# Nanobody interface changes against a Nocardia response regulator

The target was a response regulator from Nocardia, and the sequence used may represent a single domain of it. The binding site combined helical surface with neighboring strands and loops. The binder was a nanobody (VHH) of 115 residues.

Target sequence: MNTHQLSITRAPQPPIPPSHPAPASRVLVVERHATTAEMALLVLAAAGYDALHAGSGAQALTLTPQWHPDLILLDILLPDLSGIDVCLRLCQTSSAPVMIVTAETEPAIIDLALTAGACDYLPKPFRTADLITRIGTRLGR

Starting nanobody: QVQLVESGGGLVQAGGSLRLSCAASGFDVSSNYMYWYRQAPGKEREWVAAISTYGGFTEYADSVKGRFTISRDNAKNTVYLQMNSLKPEDTAVYYCYVYDDEEYWGQGTQVTVSA

The predicted pose of the binder on its target:
């Protein structure tokens, strides 16, 4: 037994790991209403995610290639652009899964978003546990 | 009518600090997400920092994280960008931005960081 090792000293440490085994995953929240977005950011931060808000489709398209989100929460009821077109553009130009989170209930419109490439759909209102579970599933957690 | 006016730019040596201000009128900064962007010569405008409503959450571009801090003073209806440990690559025109039914941009303030 090596008591020198016990008082130790000197074992080289690997680099300090991030506070999760990887850096916090980035979630872009595309939501026109600031108060609704704030609630989503609170839920995401409590679950250990980094979150950034986009208040419009144009902003989502600009921020995505600059911030590199790992997942995008997209409300298709956007103030400036077709939510389906935004979904299509995000899916074509980013590898991040796009999850639809919306009060839109028309099945044909939801089907268009899924056909455009969205990986999931969560109707509003939703339970915070459901949101976090679905995000975790899409991020392989 | 929404108006954003940036100030506080200037010439500073690498390693130095500046604080930018964005004075807003026509809406309350506390009830909107506020953003800083920048544009270096010959480059596309890029996002720098964001602050949520009520000042709860901030986020930063990777290139400035740990060096820049966004904040606001609701009583003055003003958003700030504290820039520390400045590098020549931070040289750009800095813009304040809000989306409130439409996009609104300030006129920009020039920051120049010399080696």
């Amino acid at each position: 037994m090596n008591t020198h090792q016990l008082s130790i000293t000197r074992a080289p440490q690997p680099p300090i790991p991030p506070s999760h085994p990887a850096p916090a995953s980035r979630v872009l929240v595309v939501e026109r209403h600031a108060t609704t977005a704030e609630m989503a950011l609170l839920v995401l931060a409590a679950a250990g995610y980094d979150a950034l808000h986009a208040g419009s489709g144009a902003q989502a398209l600009t921020l995505t290639p600059q911030w590199h989100p790992d997942l995008i929460l997209l409300d298709i009821l956007l103030p400036d652009l077709s939510g389906i077109d935004v979904c299509l553009r995000l899916c074509q130009t980013s590898s991040a899964p796009v999850m639809i989170v919306t009060a839109e209930t028309e099945p044909a419109i939801i089907d268009l978003a899924l056909t455009a490439g969205a990986c999931d759909y969560l109707p509003k209102p939703f339970r915070t546990a459901d949101l976090i579970t679905r995000i975790g599933t899409r991020l392989g957690r | 009518q929404v108006q954003l006016v940036e100030s506080g730019g200037g010439l500073v040596q690498a390693g130095g600090s500046l604080r930018l201000s964005c004075a807003a009128s026509g809406f309350d900064v506390s009830s909107n997400y506020m953003y800083w962007y920048r544009q270096a010569p010959g480059k596309e405008r890029e996002w720098v920092a964001a602050i949520s409503t009520y000042g709860g959450f901030t986020e930063y571009a990777d290139s400035v994280k740990g060096r820049f801090t966004i904040s606001r003073d609701n009583a003055k209806n003003t958003v700030y960008l504290q820039m520390n440990s400045l590098k020549p690559e931070d040289t750009a025109v800095y813009y304040c931005y809000v989306y409130d039914d439409e996009e609104y941009w300030g006129q920009g303030t020039q920051v120049t960081v010399s080696a």

Residues were numbered sequentially along each chain, without an antibody numbering scheme. All structures, and every gain, loss or neutral effect described here, were estimated by computation and not measured.

On the target, one helical face presented the acidic Glu38 among Ala34, Ala37, Leu41, Leu42 and Ala45. Beside it lay a strand carrying Asp50, Leu52 and His53, a helical stretch with Gln59, Leu63, Gln66 and Trp67, and the loop residues Gly55, Ser56 and Pro79. The starting nanobody met this surface with its three binding loops (CDR1, CDR2 and CDR3) and part of its framework. Each mutant carried one change to the best design so far and was compared with that design.

## CDR3 and the target loops

Changing tyrosine 99 to arginine in CDR3 was expected to hurt binding greatly. The tyrosine had rested against Gly55, Ser56 and Pro79 of the target, whereas the mutant could not be placed with confidence. Glycine and proline offer surfaces that suit a flat ring, and a flexible, charged side chain was probably a poor substitute.

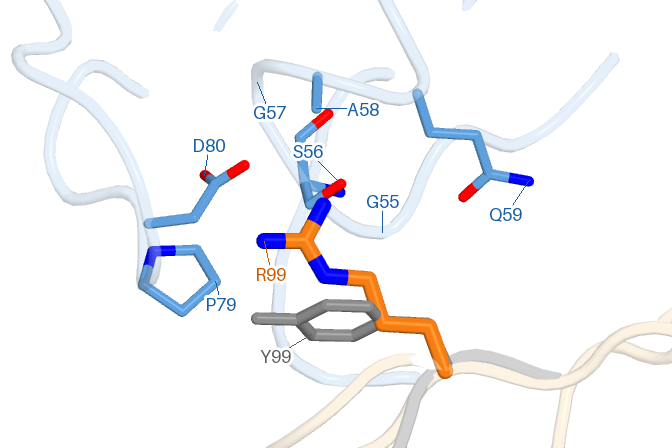
Tyrosine 99 to arginine, overlaid on the earlier pose near target Gly55, Ser56 and Pro79, with the old side chain in gray, the new one in orange and target residues in blue. The close-ups each come from a single predicted structure, whose polar contacts are dashed; the text counts only contacts that most of the models share.

A change of tyrosine 99 to histidine was also expected to hurt severely. No reliable complex emerged. Histidine kept a ring at this position, but a smaller and more polar one, which suggested that the patch around target Pro79 needed a broader nonpolar face.

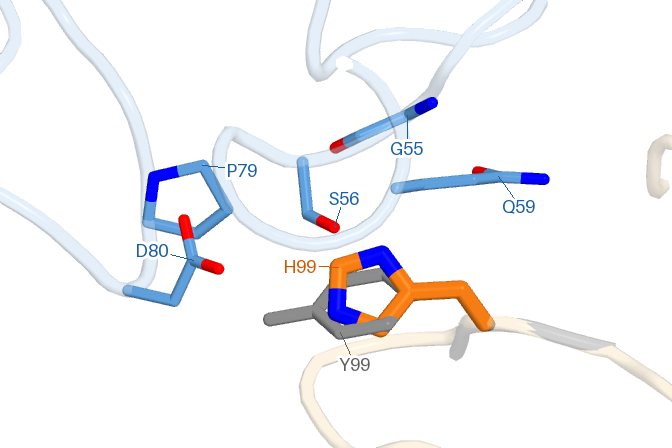
Tyrosine 99 to histidine, overlaid on the earlier pose beside target Gly55, Ser56 and Pro79.

## CDR2 along the helix and strand

In CDR2, serine 52 to aspartate was expected to hurt considerably. The serine had formed a hydrogen bond with target Glu38, and the mutant had no dependable binding pose. Aspartate would replace a hydrogen-bond donor with a negative charge next to another negative charge, making repulsion a likely cause.

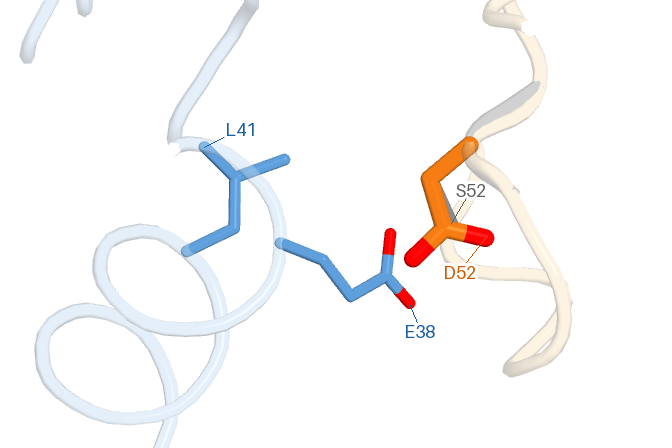
Serine 52 to aspartate, overlaid on the earlier pose near target Glu38 and Leu41.

The mutant with glutamate 59 changed to valine was expected to bind much less well. This CDR2 glutamate lay close to the like-charged Asp50 of the target, but it also packed against Leu52 and Trp67 and hydrogen bonded to the latter. With valine, the binding position became uncertain. The short, branched side chain presumably gave up more in reach and contact than it gained by removing the repulsion.

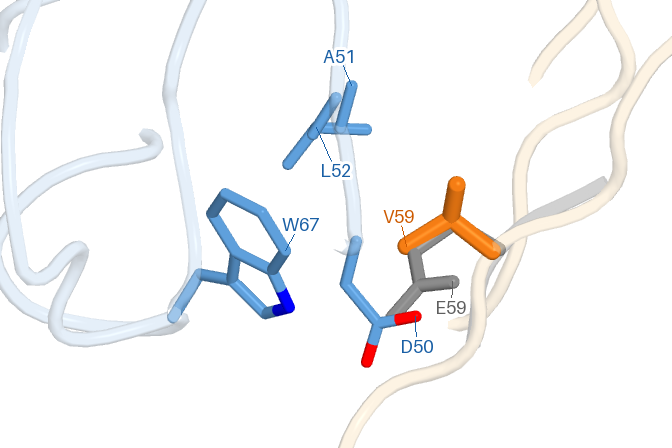
Glutamate 59 to valine, shown with target Asp50, Leu52 and Trp67.

Changing phenylalanine 57 to alanine, also in CDR2, was expected to hurt badly. The ring had covered Leu41, Leu42 and Ala45 on the target helix, and without it no convincing pose was found. A methyl group could hardly bury the same hydrophobic surface, so the ring appeared to be an anchor. With none of these changes retained, the starting nanobody was still the best design so far.

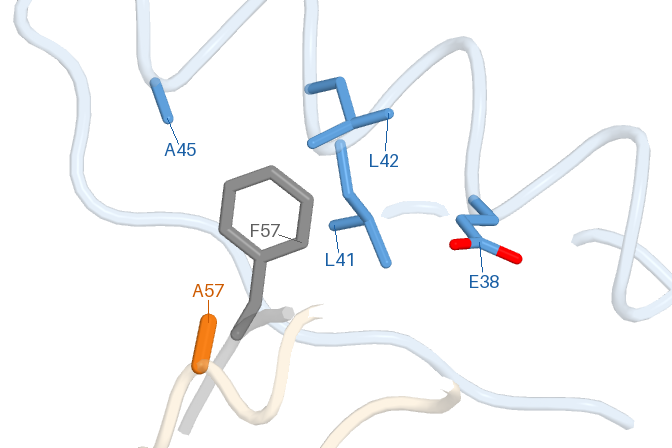
Phenylalanine 57 to alanine, shown with target Leu41, Leu42 and Ala45.

## Side chains across the three loops

Changing tyrosine 54 to phenylalanine in CDR2 was expected to help. The tyrosine had made no persistent contact with the target. The phenylalanine packed against target Glu38, and its backbone formed a hydrogen bond with the same residue. Removing the hydroxyl may have let the ring and its loop settle closer to the helix. This mutant became the best design so far.

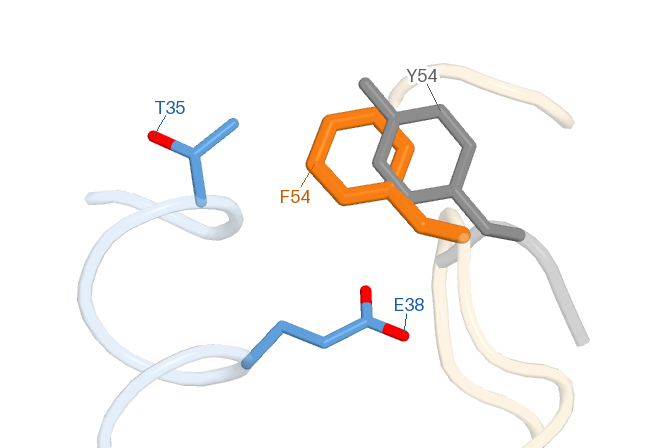
Tyrosine 54 to phenylalanine, shown with target Thr35 and Glu38.

On that background, tyrosine 99 to phenylalanine was expected to help as well. Both rings lay against Ser56 and Pro79 of the target, so the contacts alone did not explain the gain. Together with the arginine and histidine mutants, it suggested a preference for a nonpolar six-membered ring, with no need for the hydroxyl. The change was carried forward alongside Phe54.

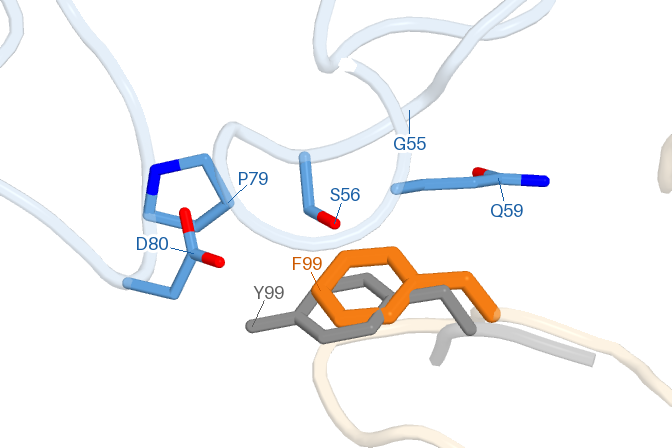
Tyrosine 99 to phenylalanine, shown with target Gly55, Ser56 and Pro79.

Tyrosine 35 to tryptophan, in CDR1, was expected to hurt markedly. The tyrosine had hydrogen bonded to both the backbone and side chain of target His53 and to Gln59, against which it also packed. The mutant gave no trustworthy complex. Tryptophan is bulkier and holds its hydrogen-bond donor in a different place, so it probably could not reproduce this network.

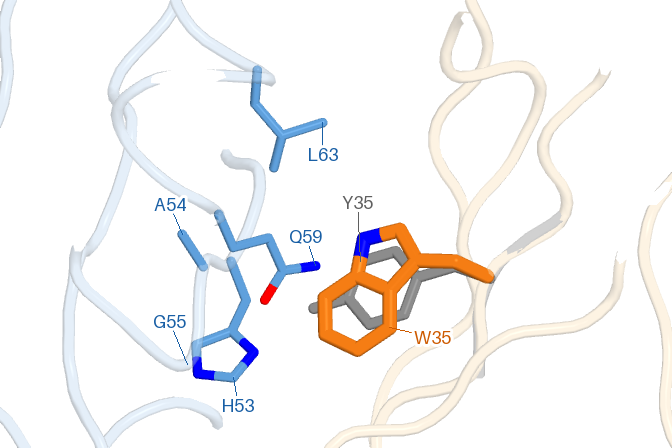
Tyrosine 35 to tryptophan, overlaid on the earlier pose near target His53, Gln59 and Leu63.

In CDR3, aspartate 101 to phenylalanine was expected to hurt substantially. The aspartate had no stable contact with the target, yet the mutant could not be positioned reliably. The contacts offered no explanation, although an effect on loop shape or overall charge was possible.

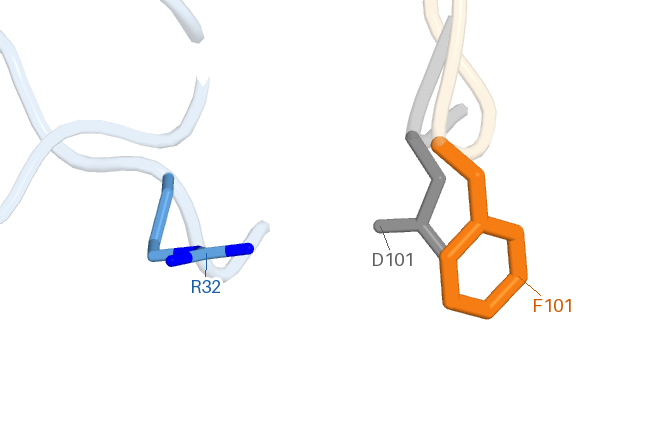
Aspartate 101 to phenylalanine, overlaid on the earlier pose near target Arg32.

## CDR2 beside Glu38

Changing phenylalanine 54 to tryptophan was expected to hurt a great deal. The larger ring still packed against target Glu38, but the backbone hydrogen bond from this position was lost. The nanobody's Tyr33 gained a hydrogen bond to Glu38, which evidently did not compensate. Of the three aromatic residues tried here, phenylalanine alone supported both packing and the backbone bond, perhaps because it was the smallest and had no polar group.

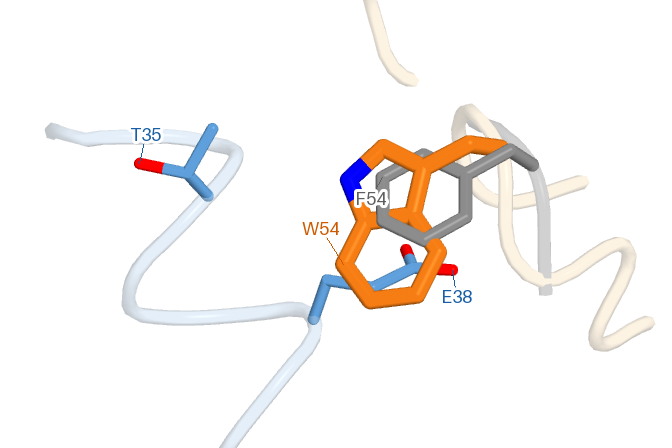
Phenylalanine 54 to tryptophan, shown with target Thr35 and Glu38.

At the next position, glycine 55 to lysine was expected to hurt sharply. The nanobody's glycine had formed a backbone hydrogen bond with target Glu38, whereas lysine only grazed that residue and formed no salt bridge despite its opposite charge. Elsewhere, the nanobody's Tyr33 gained a hydrogen bond to Glu38, and its Trp47 came to pack against target Gln66, while its Arg45 lost a backbone hydrogen bond to Gln66. Glycine permits backbone angles that other residues resist, and the loop may have needed these to face Glu38.

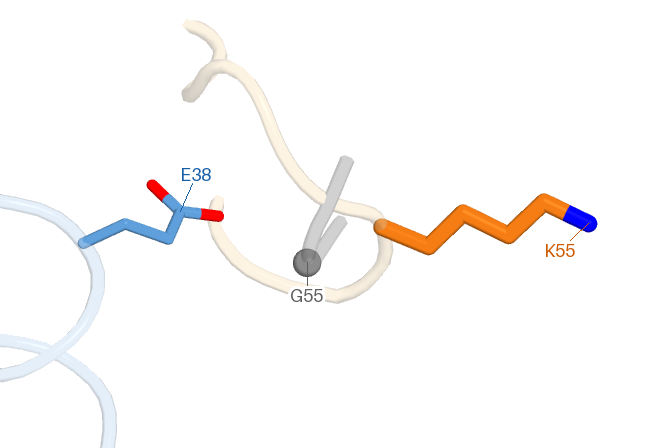
Glycine 55 to lysine, shown with target Glu38.

## CDR1 and neighboring CDR2 contacts

The mutant with tyrosine 35 changed to arginine was expected to bind far more weakly. It had no well-defined pose in which to replace the tyrosine's bonds to target His53 and Gln59. Arginine is a good hydrogen-bond donor, but it is flexible and charged. Since tryptophan had also fared poorly, the position seemed to need a hydroxyl held at the end of a compact ring.

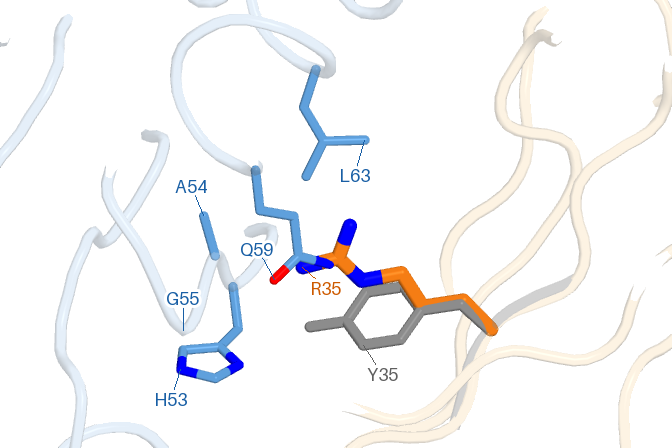
Tyrosine 35 to arginine, overlaid on the earlier pose near target His53, Gln59 and Leu63.

Serine 31 to tryptophan, in CDR1, was expected to hurt heavily. The serine had only brushed target Ala34, and the mutant's placement was uncertain. So slight a contact did not account for the loss, though the bulky ring may have disturbed the loop.

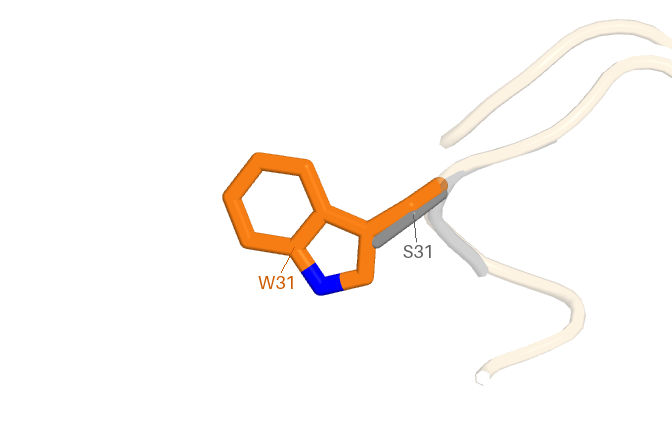
Serine 31 to tryptophan, overlaid on the earlier pose, with no target residue near enough to be drawn.

Changing tyrosine 33 to phenylalanine in CDR1 was expected to help greatly. Phenylalanine kept the packing against Ala34, Ala37, Leu41 and His53 of the target and gave up the hydrogen bond to the backbone of Glu38. In this largely nonpolar setting, taking the hydroxyl out of water may have cost more than its bond returned. The mutant, which retained Phe54 and Phe99, became the best design so far.

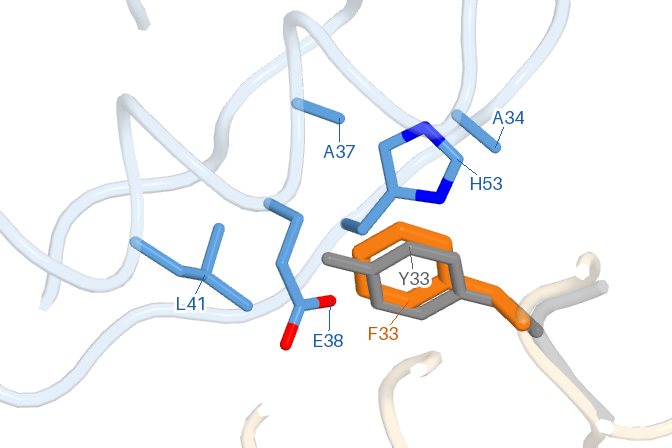
Tyrosine 33 to phenylalanine, shown with target Ala34, Ala37, Glu38, Leu41 and His53.

In CDR2, threonine 53 to histidine was expected to hurt strongly. The threonine had hydrogen bonded to target Glu38 through both its backbone and its side chain, and the mutant yielded no credible pose. The larger imidazole ring probably could not fit where the small hydroxyl had, and the change was not kept.

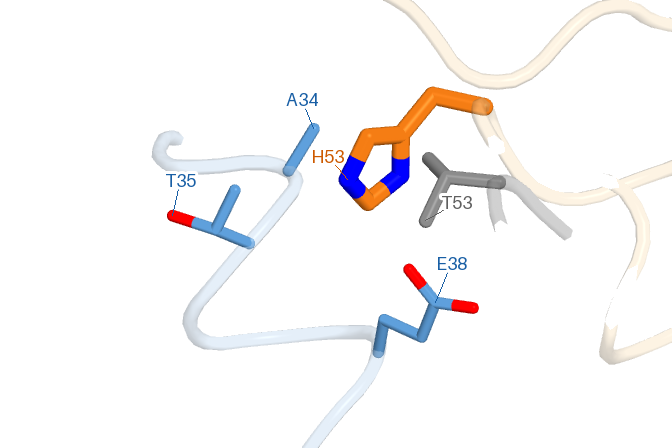
Threonine 53 to histidine, overlaid on the earlier pose near target Ala34, Thr35 and Glu38.

## The complete interface

The best design overall carried three changes, tyrosines 33, 54 and 99 to phenylalanine. It was expected to bind far better than the starting nanobody, and its interface was modelled with confidence.

Final nanobody: QVQLVESGGGLVQAGGSLRLSCAASGFDVSSNFMYWYRQAPGKEREWVAAISTFGGFTEYADSVKGRFTISRDNAKNTVYLQMNSLKPEDTAVYYCYVFDDEEYWGQGTQVTVSA

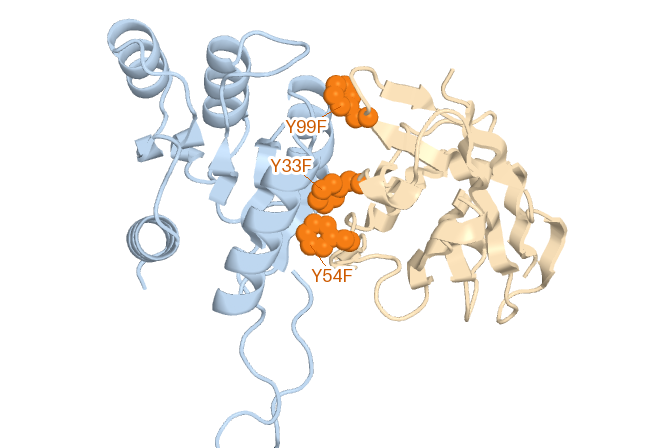
The whole final complex, with the target in pale blue, the nanobody in pale orange and the side chains that differ from the start as orange spheres.

The predictions favored nonpolar rings at four nanobody positions. Phe33 lay against target Ala34, Ala37, Leu41 and His53, and Phe57 covered Leu41, Leu42 and Ala45. Phe54 packed against Glu38 and Met39 in the final model, while Phe99 rested on the target's Gly55, Ser56 and Pro79.

Polar groups were favored where they joined a closely fitted network. The nanobody's Tyr35 used its hydroxyl to engage target His53 and Gln59. Target Glu38 was best served by small, neutral donors, namely Ser52, Thr53 and the backbone of Gly55 in CDR2. The nanobody's Glu59 was preferred over valine and remained packed against Leu52 and Trp67 despite the nearby Asp50.

Other nanobody contacts were present but were not varied. Trp47 packed against target Leu52, Leu63 and Trp67, the backbones of Arg45 and Trp47 bonded to Gln66, Asp62 formed a salt bridge with Arg26, and Tyr97 lay against Gln59.

The predictions argued against adding charge or bulk to the CDR2 residues around target Glu38, trimming Phe57 to alanine, replacing Tyr35 with tryptophan or arginine, or putting arginine or histidine at position 99. Large aromatic residues were also disfavored at nanobody positions 31 and 101, even though the original residues there made little or no contact with the target.